How does a small helical protein grip a surface where greasy methionine and phenylalanine side chains are interleaved with carboxylates, glutamines and exposed backbone? Covering the first kind usually pays, while taking water away from the second carries a cost. That is the problem posed by this site on an Activator of Hsp90 ATPase homologue 1/2-like C-terminal domain-containing protein from Cellvibrionales.

Target: MISDTAVASDVVIIQAPAELVWSILVDFERYSEWNRFCPQIKSTLELGAAVEMMTDLGFGLQPQTEYMSCIEPPNKIAWSMDNKPGDPIHACRSQCITALSHDSCSYYTVDDFSGEYMPAMLEQFGVGIERGFNRCASDLKEYAEQRYQRGSA

Starting 63-residue minibinder: MTEEEAVELIVKLVIERGIKTKKDAASLIFDVFPEIQARDAIVLLMKVIEELKKRGYYLRKNN

Predicted starting complex, target first:
Amino acid sequence: MISDTAVASDVVIIQAPAELVWSILVDFERYSEWNRFCPQIKSTLELGAAVEMMTDLGFGLQPQTEYMSCIEPPNKIAWSMDNKPGDPIHACRSQCITALSHDSCSYYTVDDFSGEYMPAMLEQFGVGIERGFNRCASDLKEYAEQRYQRGSA
Amino acid sequence: MTEEEAVELIVKLVIERGIKTKKDAASLIFDVFPEIQARDAIVLLMKVIEELKKRGYYLRKNN
Repeated sequence: MISDTAVASDVVIIQAPAELVWSILVDFERYSEWNRFCPQIKSTLELGAAVEMMTDLGFGLQPQTEYMSCIEPPNKIAWSMDNKPGDPIHACRSQCITALSHDSCSYYTVDDFSGEYMPAMLEQFGVGIERGFNRCASDLKEYAEQRYQRGSA
Repeated sequence: MTEEEAVELIVKLVIERGIKTKKDAASLIFDVFPEIQARDAIVLLMKVIEELKKRGYYLRKNN
């Protein structure tokens, strides 16, 4: 979904516990095993920590650096650009998990933008971001369900 | 390299290679500057588009 200010994945239903999905999201060292959108990420799980990523916005893998801005286990993690006053673009990416049962949850990820160049960012990168976020959501679903099935077997 | 130098380099390459769309100009920016952050790439692209306009060269929107 692409709105005037945001890009979001579809909501996926994951047949695995919310806590398992959370554990996958914060296990930064294993992102290369599942995440086609962001196969490399380096950070610590601390507010304000640099989040150094390689992401594919539709132009191949490119470096991105953001800063951890929300950690609410097992439901929400977010990282943001610096978002200093006067910056031409501000962004905050959130990943949200909601438990539906003891064995299932929903997940989506969204980027919220502001700043002078927000319309240009959405025009040029919005489709690539949406595709990347849907890949991330689909990959997380598959990886989590496989991990849960193996652990259940 | 300064921002002004980067703009001039990309403008010259866009014209030289006959690039016709904003998407292809963005792709060129990532090819020339493989370490550029997305936030800096969009600023550079907007400045390249404006300079091309001043020279009578217009990029189409993405396909």

Nothing here has been measured; the structures and all effects on binding are computed predictions. Mutations are always in the binder. Residues cited with numbers below 50 are the binder's, and those above 50 are the target's.

Round 1 tries Phe30→Glu + Ile42→Arg. Phe30, in helix 2, rests against target Phe59, Gln62 and Phe125, while Ile42, in helix 3, meets Ala120, Met121, Gln124 and Phe125. The pair ranks far worse than the start, and the binder can no longer be placed reliably. Charging two largely hydrophobic contacts is the likely cause, though neither mutation can be blamed alone.

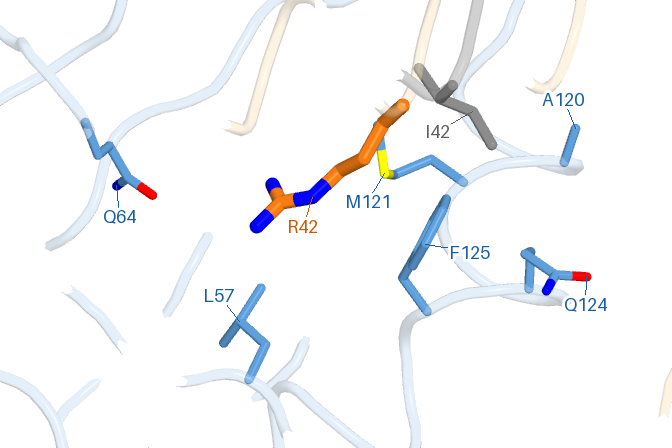
Ile42→Arg near target Met121 and Phe125, with the old side chain gray, the new one orange and target residues blue. These views use one predicted model apiece and draw its polar contacts as dashes; the text goes by what most predictions agree on, which may be fewer bonds.

Round 2, Lys22→Glu, reverses a helix 2 charge that pairs with target Glu123 beside Gln124. It is predicted to be harmless but no help, so lysine stays. Glu22 hydrogen-bonds to Gln124, perhaps offsetting repulsion from Glu123.

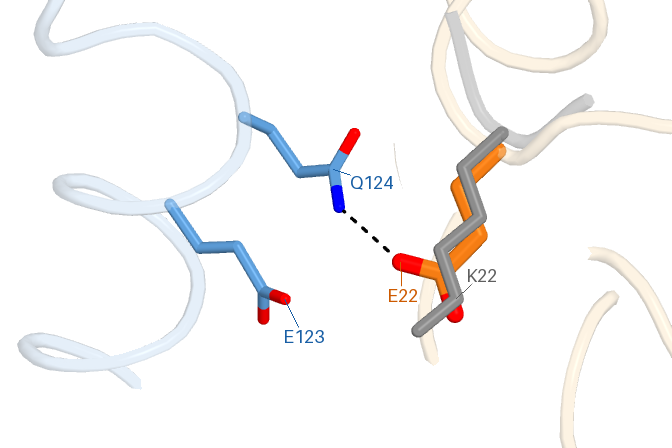
Lys22→Glu beside target Glu123 and Gln124.

Round 3 makes Ala38→Arg in helix 3, where alanine only grazes target Leu57, Gln64, Met121 and Phe125. This ranks better and becomes the working design. Arg38 lies along Leu57, Gln64 and Met81, makes a backbone hydrogen bond to Gln64, and forms salt bridges with Glu66 and Asp111. Its long stem apparently fills spare room while delivering a positive charge to the acids.

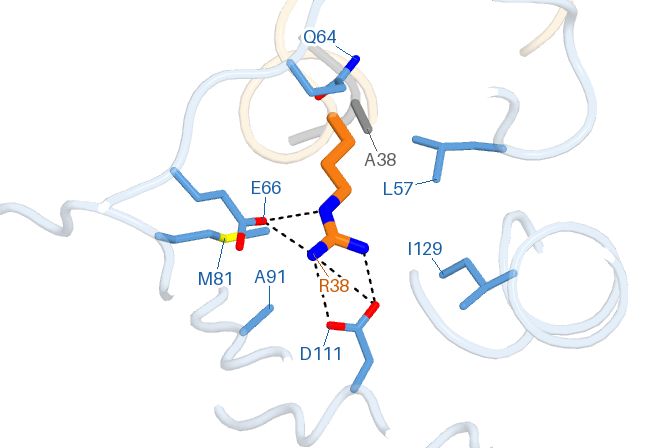
Ala38→Arg among target Leu57, Glu66, Met81 and Asp111.

Round 4 is Lys23→Arg, at a helix 2 position just brushing target Phe59 and Gln124. The ranking hardly moves, and lysine is retained. Arg23 leans on Phe59 and hydrogen-bonds with Gln124 and the Gly58 backbone, but these extra contacts bring no evident benefit.

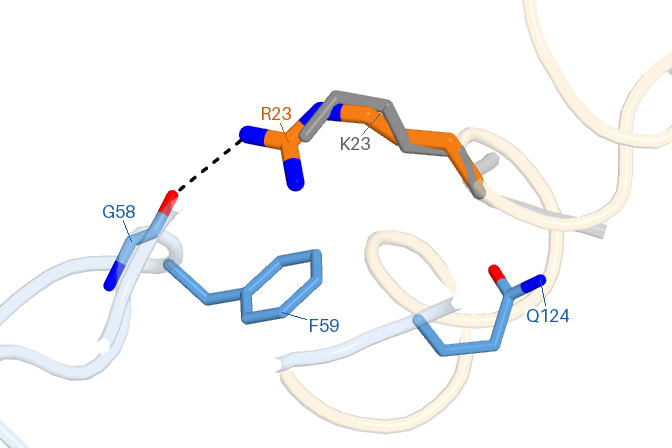
Lys23→Arg near target Gly58, Phe59 and Gln124.

In round 5, Leu45→Phe enlarges a helix 3 residue touching target Gln124. The swap is computed to be neutral and is not kept. The ring meets the same glutamine, which Ile42 now leaves, so the added bulk seems to find nothing new.

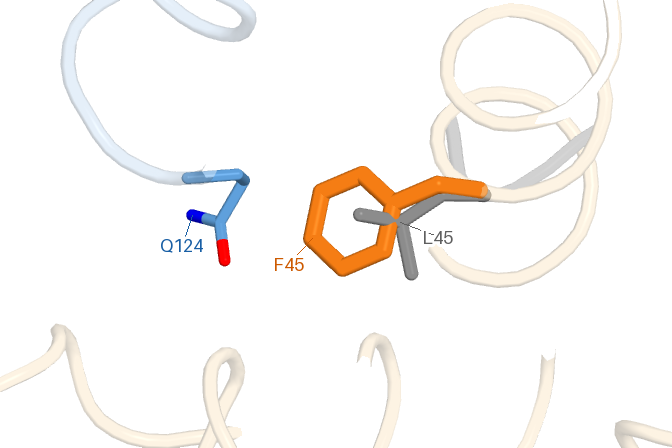
Leu45→Phe beside target Gln124.

Round 6 tests Pro34→Val in the loop before helix 3, where proline skims target Gln62 and Pro63. It is predicted to weaken binding. Valine makes equally little contact, but hydrogen bonds disappear between the Ile36 backbone and Gln64 and between Arg39 and the Asp82 backbone. Proline's rigidity probably helps position its neighbors.

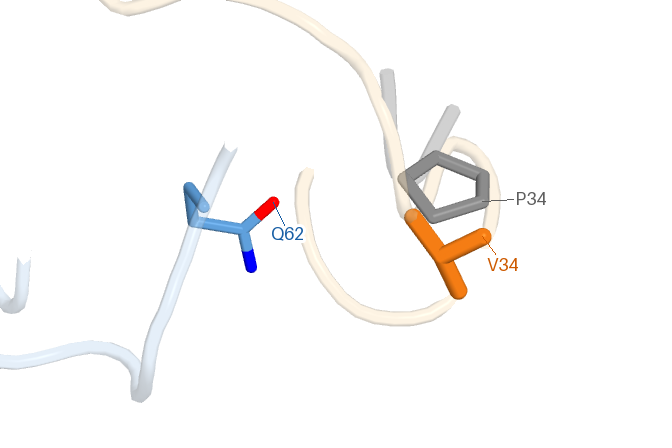
Pro34→Val near target Gln62.

Round 7 combines Ala41→Thr + Ile42→Trp in helix 3. Ala41 scarcely reaches target Phe125, and Ile42 still lies against the helix carrying Met121. The result ranks far worse. Thr41 finds no steady partner, Trp42 extends to Ile89, Phe113 and Ile129, and Ser27 and Phe30 lose Phe59 and Phe125, respectively. The indole may wedge helix 2 away, although threonine could contribute.

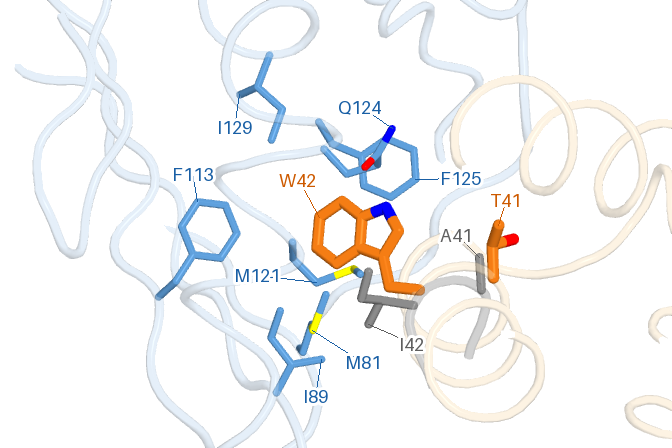
Ala41→Thr + Ile42→Trp among target Ile89, Phe113, Phe125 and Ile129.

Round 8, Ile42→Thr, alters that same contact with target Ala120, Met121, Gln124 and Phe125. It is predicted to strengthen binding and joins the working design. Thr42 trades Phe125 for Ile89 and hydrogen-bonds to Gln124, while Arg38 settles onto Met121 and Phe125. A smaller branched residue with a hydroxyl plausibly suits this partly polar spot and leaves the arginine room.

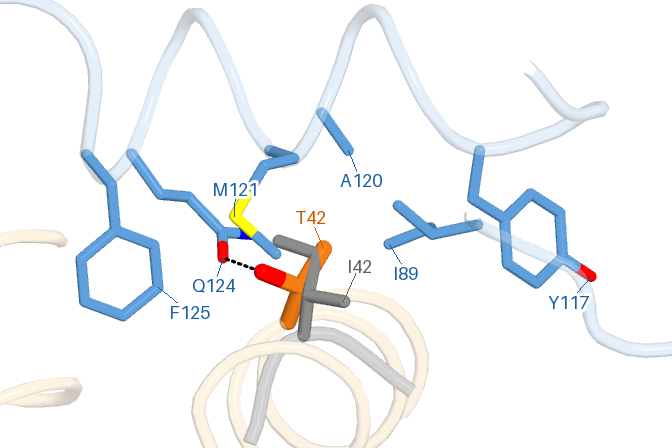
Ile42→Thr with target Ile89, Ala120, Met121 and Gln124.

Round 9 brings Gln37→Leu to a loop residue that lies on target Gln64 and hydrogen-bonds to the Thr65 backbone. The mutation is computed to be unfavorable. Leucine still touches Gln64, but its side chain cannot hydrogen-bond, and Glu35 and Ile36 also lose their hold on that strand. Glutamine seems to fasten the loop there.

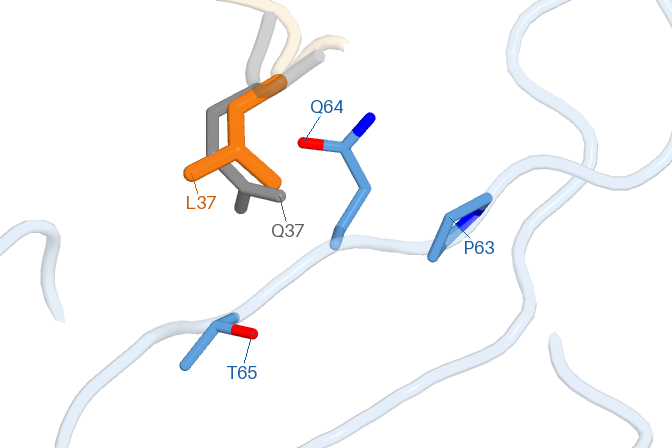
Gln37→Leu alongside target Pro63, Gln64 and Thr65.

Round 10 tries Arg39→Tyr in helix 3. The arginine touches target Met81 and Ile89, pairs with Asp87, and hydrogen-bonds to the backbones of Asp82 and Ile89. Tyrosine is predicted to be very harmful. It reaches Ala91, Phe113 and Met121 but gives up those polar links, which extra hydrophobic contact apparently cannot replace.

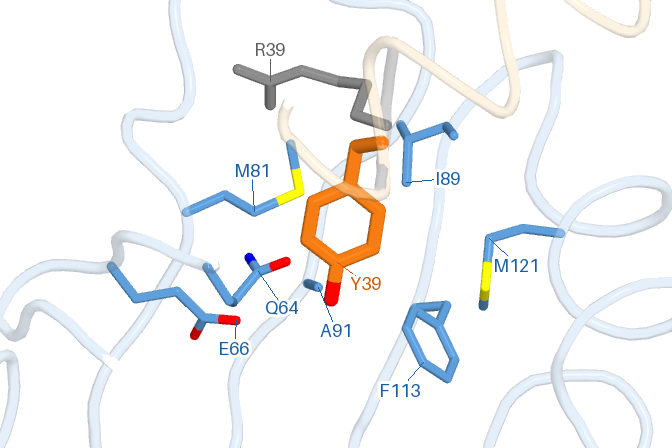
Arg39→Tyr among target Met81, Ile89, Ala91 and Phe113.

Round 11 pairs Val43→Phe + Leu45→Met, at helix 3 positions contacting target Tyr117 and Gln124, respectively. Together they are predicted to be helpful, and both are carried forward. Phe43 spans Pro88, Ile89 and Tyr117, Met45 stays on Gln124, and Ala41 now meets Phe125. Broader aromatic coverage is an appealing explanation, but neither mutation is tested alone.

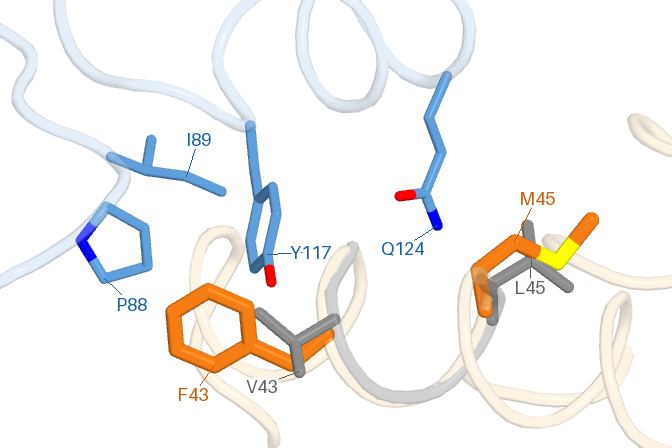
Val43→Phe + Leu45→Met with target Pro88, Ile89, Tyr117 and Gln124.

Round 12, Arg38→Met, replaces the residue bridging target Glu66 and Asp111 and lying against Leu57, Met81, Met121 and Phe125. It ranks far worse than the working design. Methionine preserves most of the packing but neither salt bridge, suggesting that the charge matters beyond simply filling space.

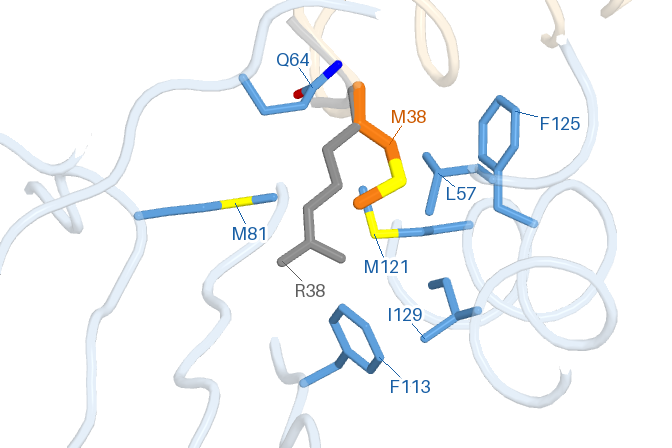
Arg38→Met among target Leu57, Met121 and Phe125.

In round 13, Arg38→Glu puts an acid in place of that same partner of Glu66 and Asp111. The computed effect is strongly unfavorable. No dependable bound arrangement emerges, plausibly because the carboxylates repel one another.

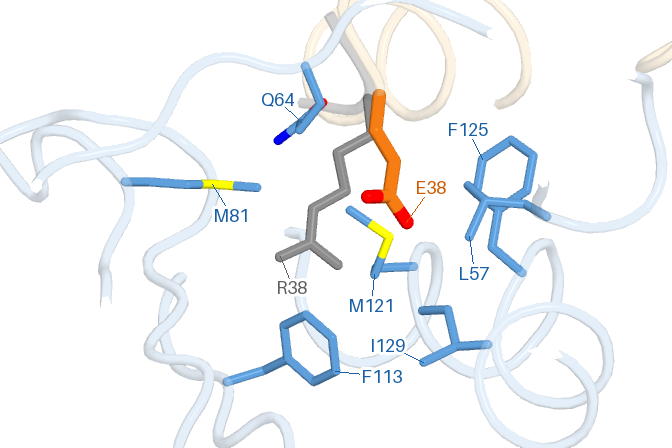
Arg38→Glu near target Leu57, Gln64 and Met81.

Round 14 makes Ala41→Tyr, where the methyl group sits against target Phe125. Binding is predicted to weaken greatly. Tyr41 contacts Gln124 and Phe125, and the Thr42 backbone loses its hydrogen bond to Gln124. Crowding is possible, but these modest changes do not explain so large a drop.

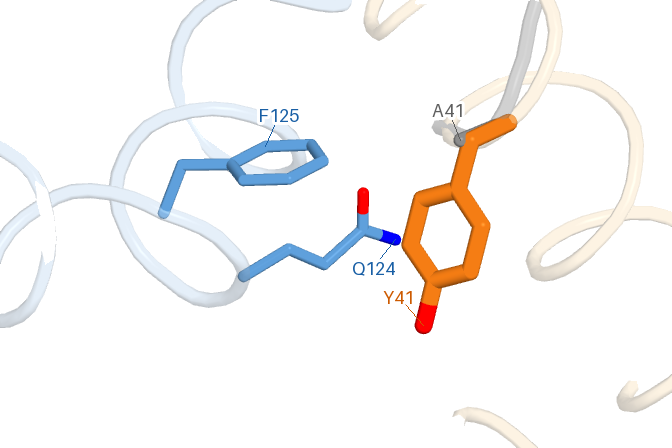
Ala41→Tyr beside target Gln124 and Phe125.

Round 15 is Arg38→Asp + Thr42→Met, changing both the partner of target Glu66 and Asp111 and the threonine bonded to Gln124. This ranks far worse. The binder shifts, with Asp38 hydrogen-bonding to Thr55, Met42 meeting Met121, Phe125 and Ile129, and Arg39 taking over the two acids. Their pull on a positive charge may drive the rearrangement, though the mutations' effects cannot be separated.

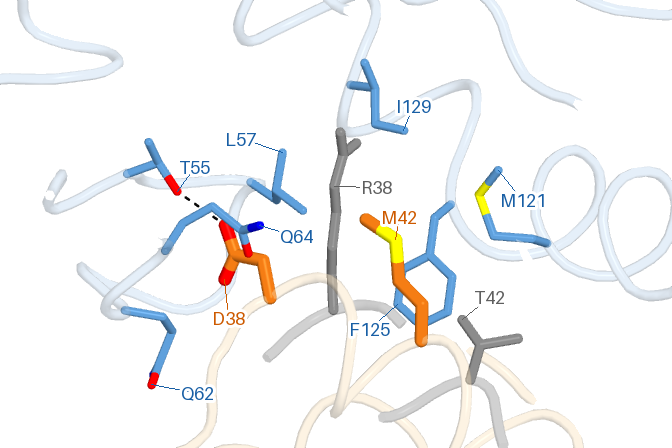
Arg38→Asp + Thr42→Met with target Thr55, Leu57, Met121 and Ile129.

Round 16, Arg39→Ala, trims the side chain that engages target Met81, Asp82, Asp87 and Ile89. It is predicted to be harmful. Alanine keeps only Met81, and Phe43 comes off Pro88 and Ile89. As with tyrosine, the polar links are gone, and they may help hold this target loop against the binder.

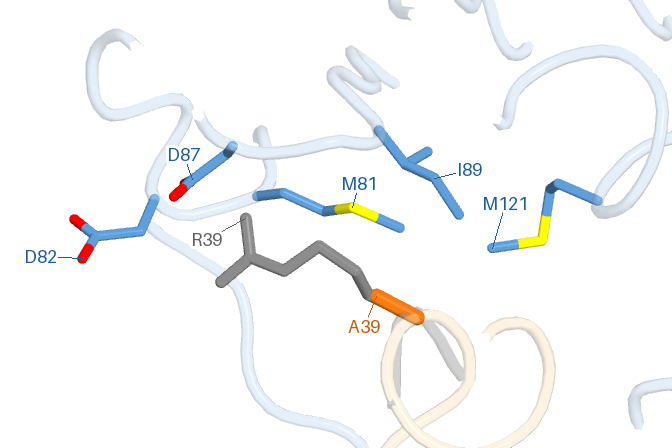
Arg39→Ala near target Met81, Asp82, Asp87 and Ile89.

Round 17 tests Thr42→Arg, where threonine nestles among target Ile89, Ala120 and Met121 and bonds to Gln124. The mutation is computed to be highly unfavorable. Arg42 retains only Met121, the binder moves, and its loop loses its earlier contacts along Pro63 and Gln64 while making others. A long charged side chain probably does not fit here.

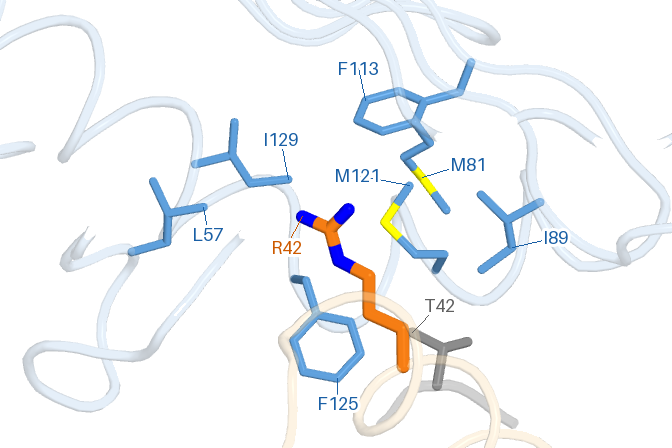
Thr42→Arg among target Ile89, Met121 and Phe125.

The best design overall is the one from round 11, carrying Ala38→Arg + Ile42→Thr + Val43→Phe + Leu45→Met. It ranks far better than the start, and its interface is predicted with confidence.

Final sequence: MTEEEAVELIVKLVIERGIKTKKDAASLIFDVFPEIQRRDATFLMMKVIEELKKRGYYLRKNN

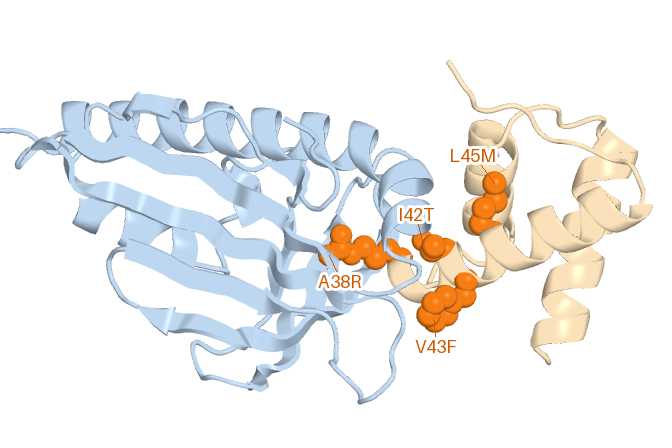
The final complex, with the target pale blue, the binder pale orange and the mutated side chains as orange spheres.

For this target, the predictions favor two arginines on helix 3: Arg38 reaching past hydrophobic residues to target Glu66 and Asp111, and Arg39 tying into Asp87 and the neighboring backbone. They prefer compact residues facing the target helix, alanine at 41 and threonine at 42. Phe43, over target Pro88, Ile89 and Tyr117, is favored in combination with Met45. In the loop, Pro34 and Gln37 appear to maintain hydrogen bonding to the target strand, while helix 2 supplies Phe30 against Phe59 and Phe125.

Positions 22, 23 and 45 tolerate the single substitutions tried without gaining from them. The predictions argue against removing either arginine, placing an acid at 38, adding bulk at 41 or 42, and exchanging the polar links at 37 or 39 for hydrophobic contact.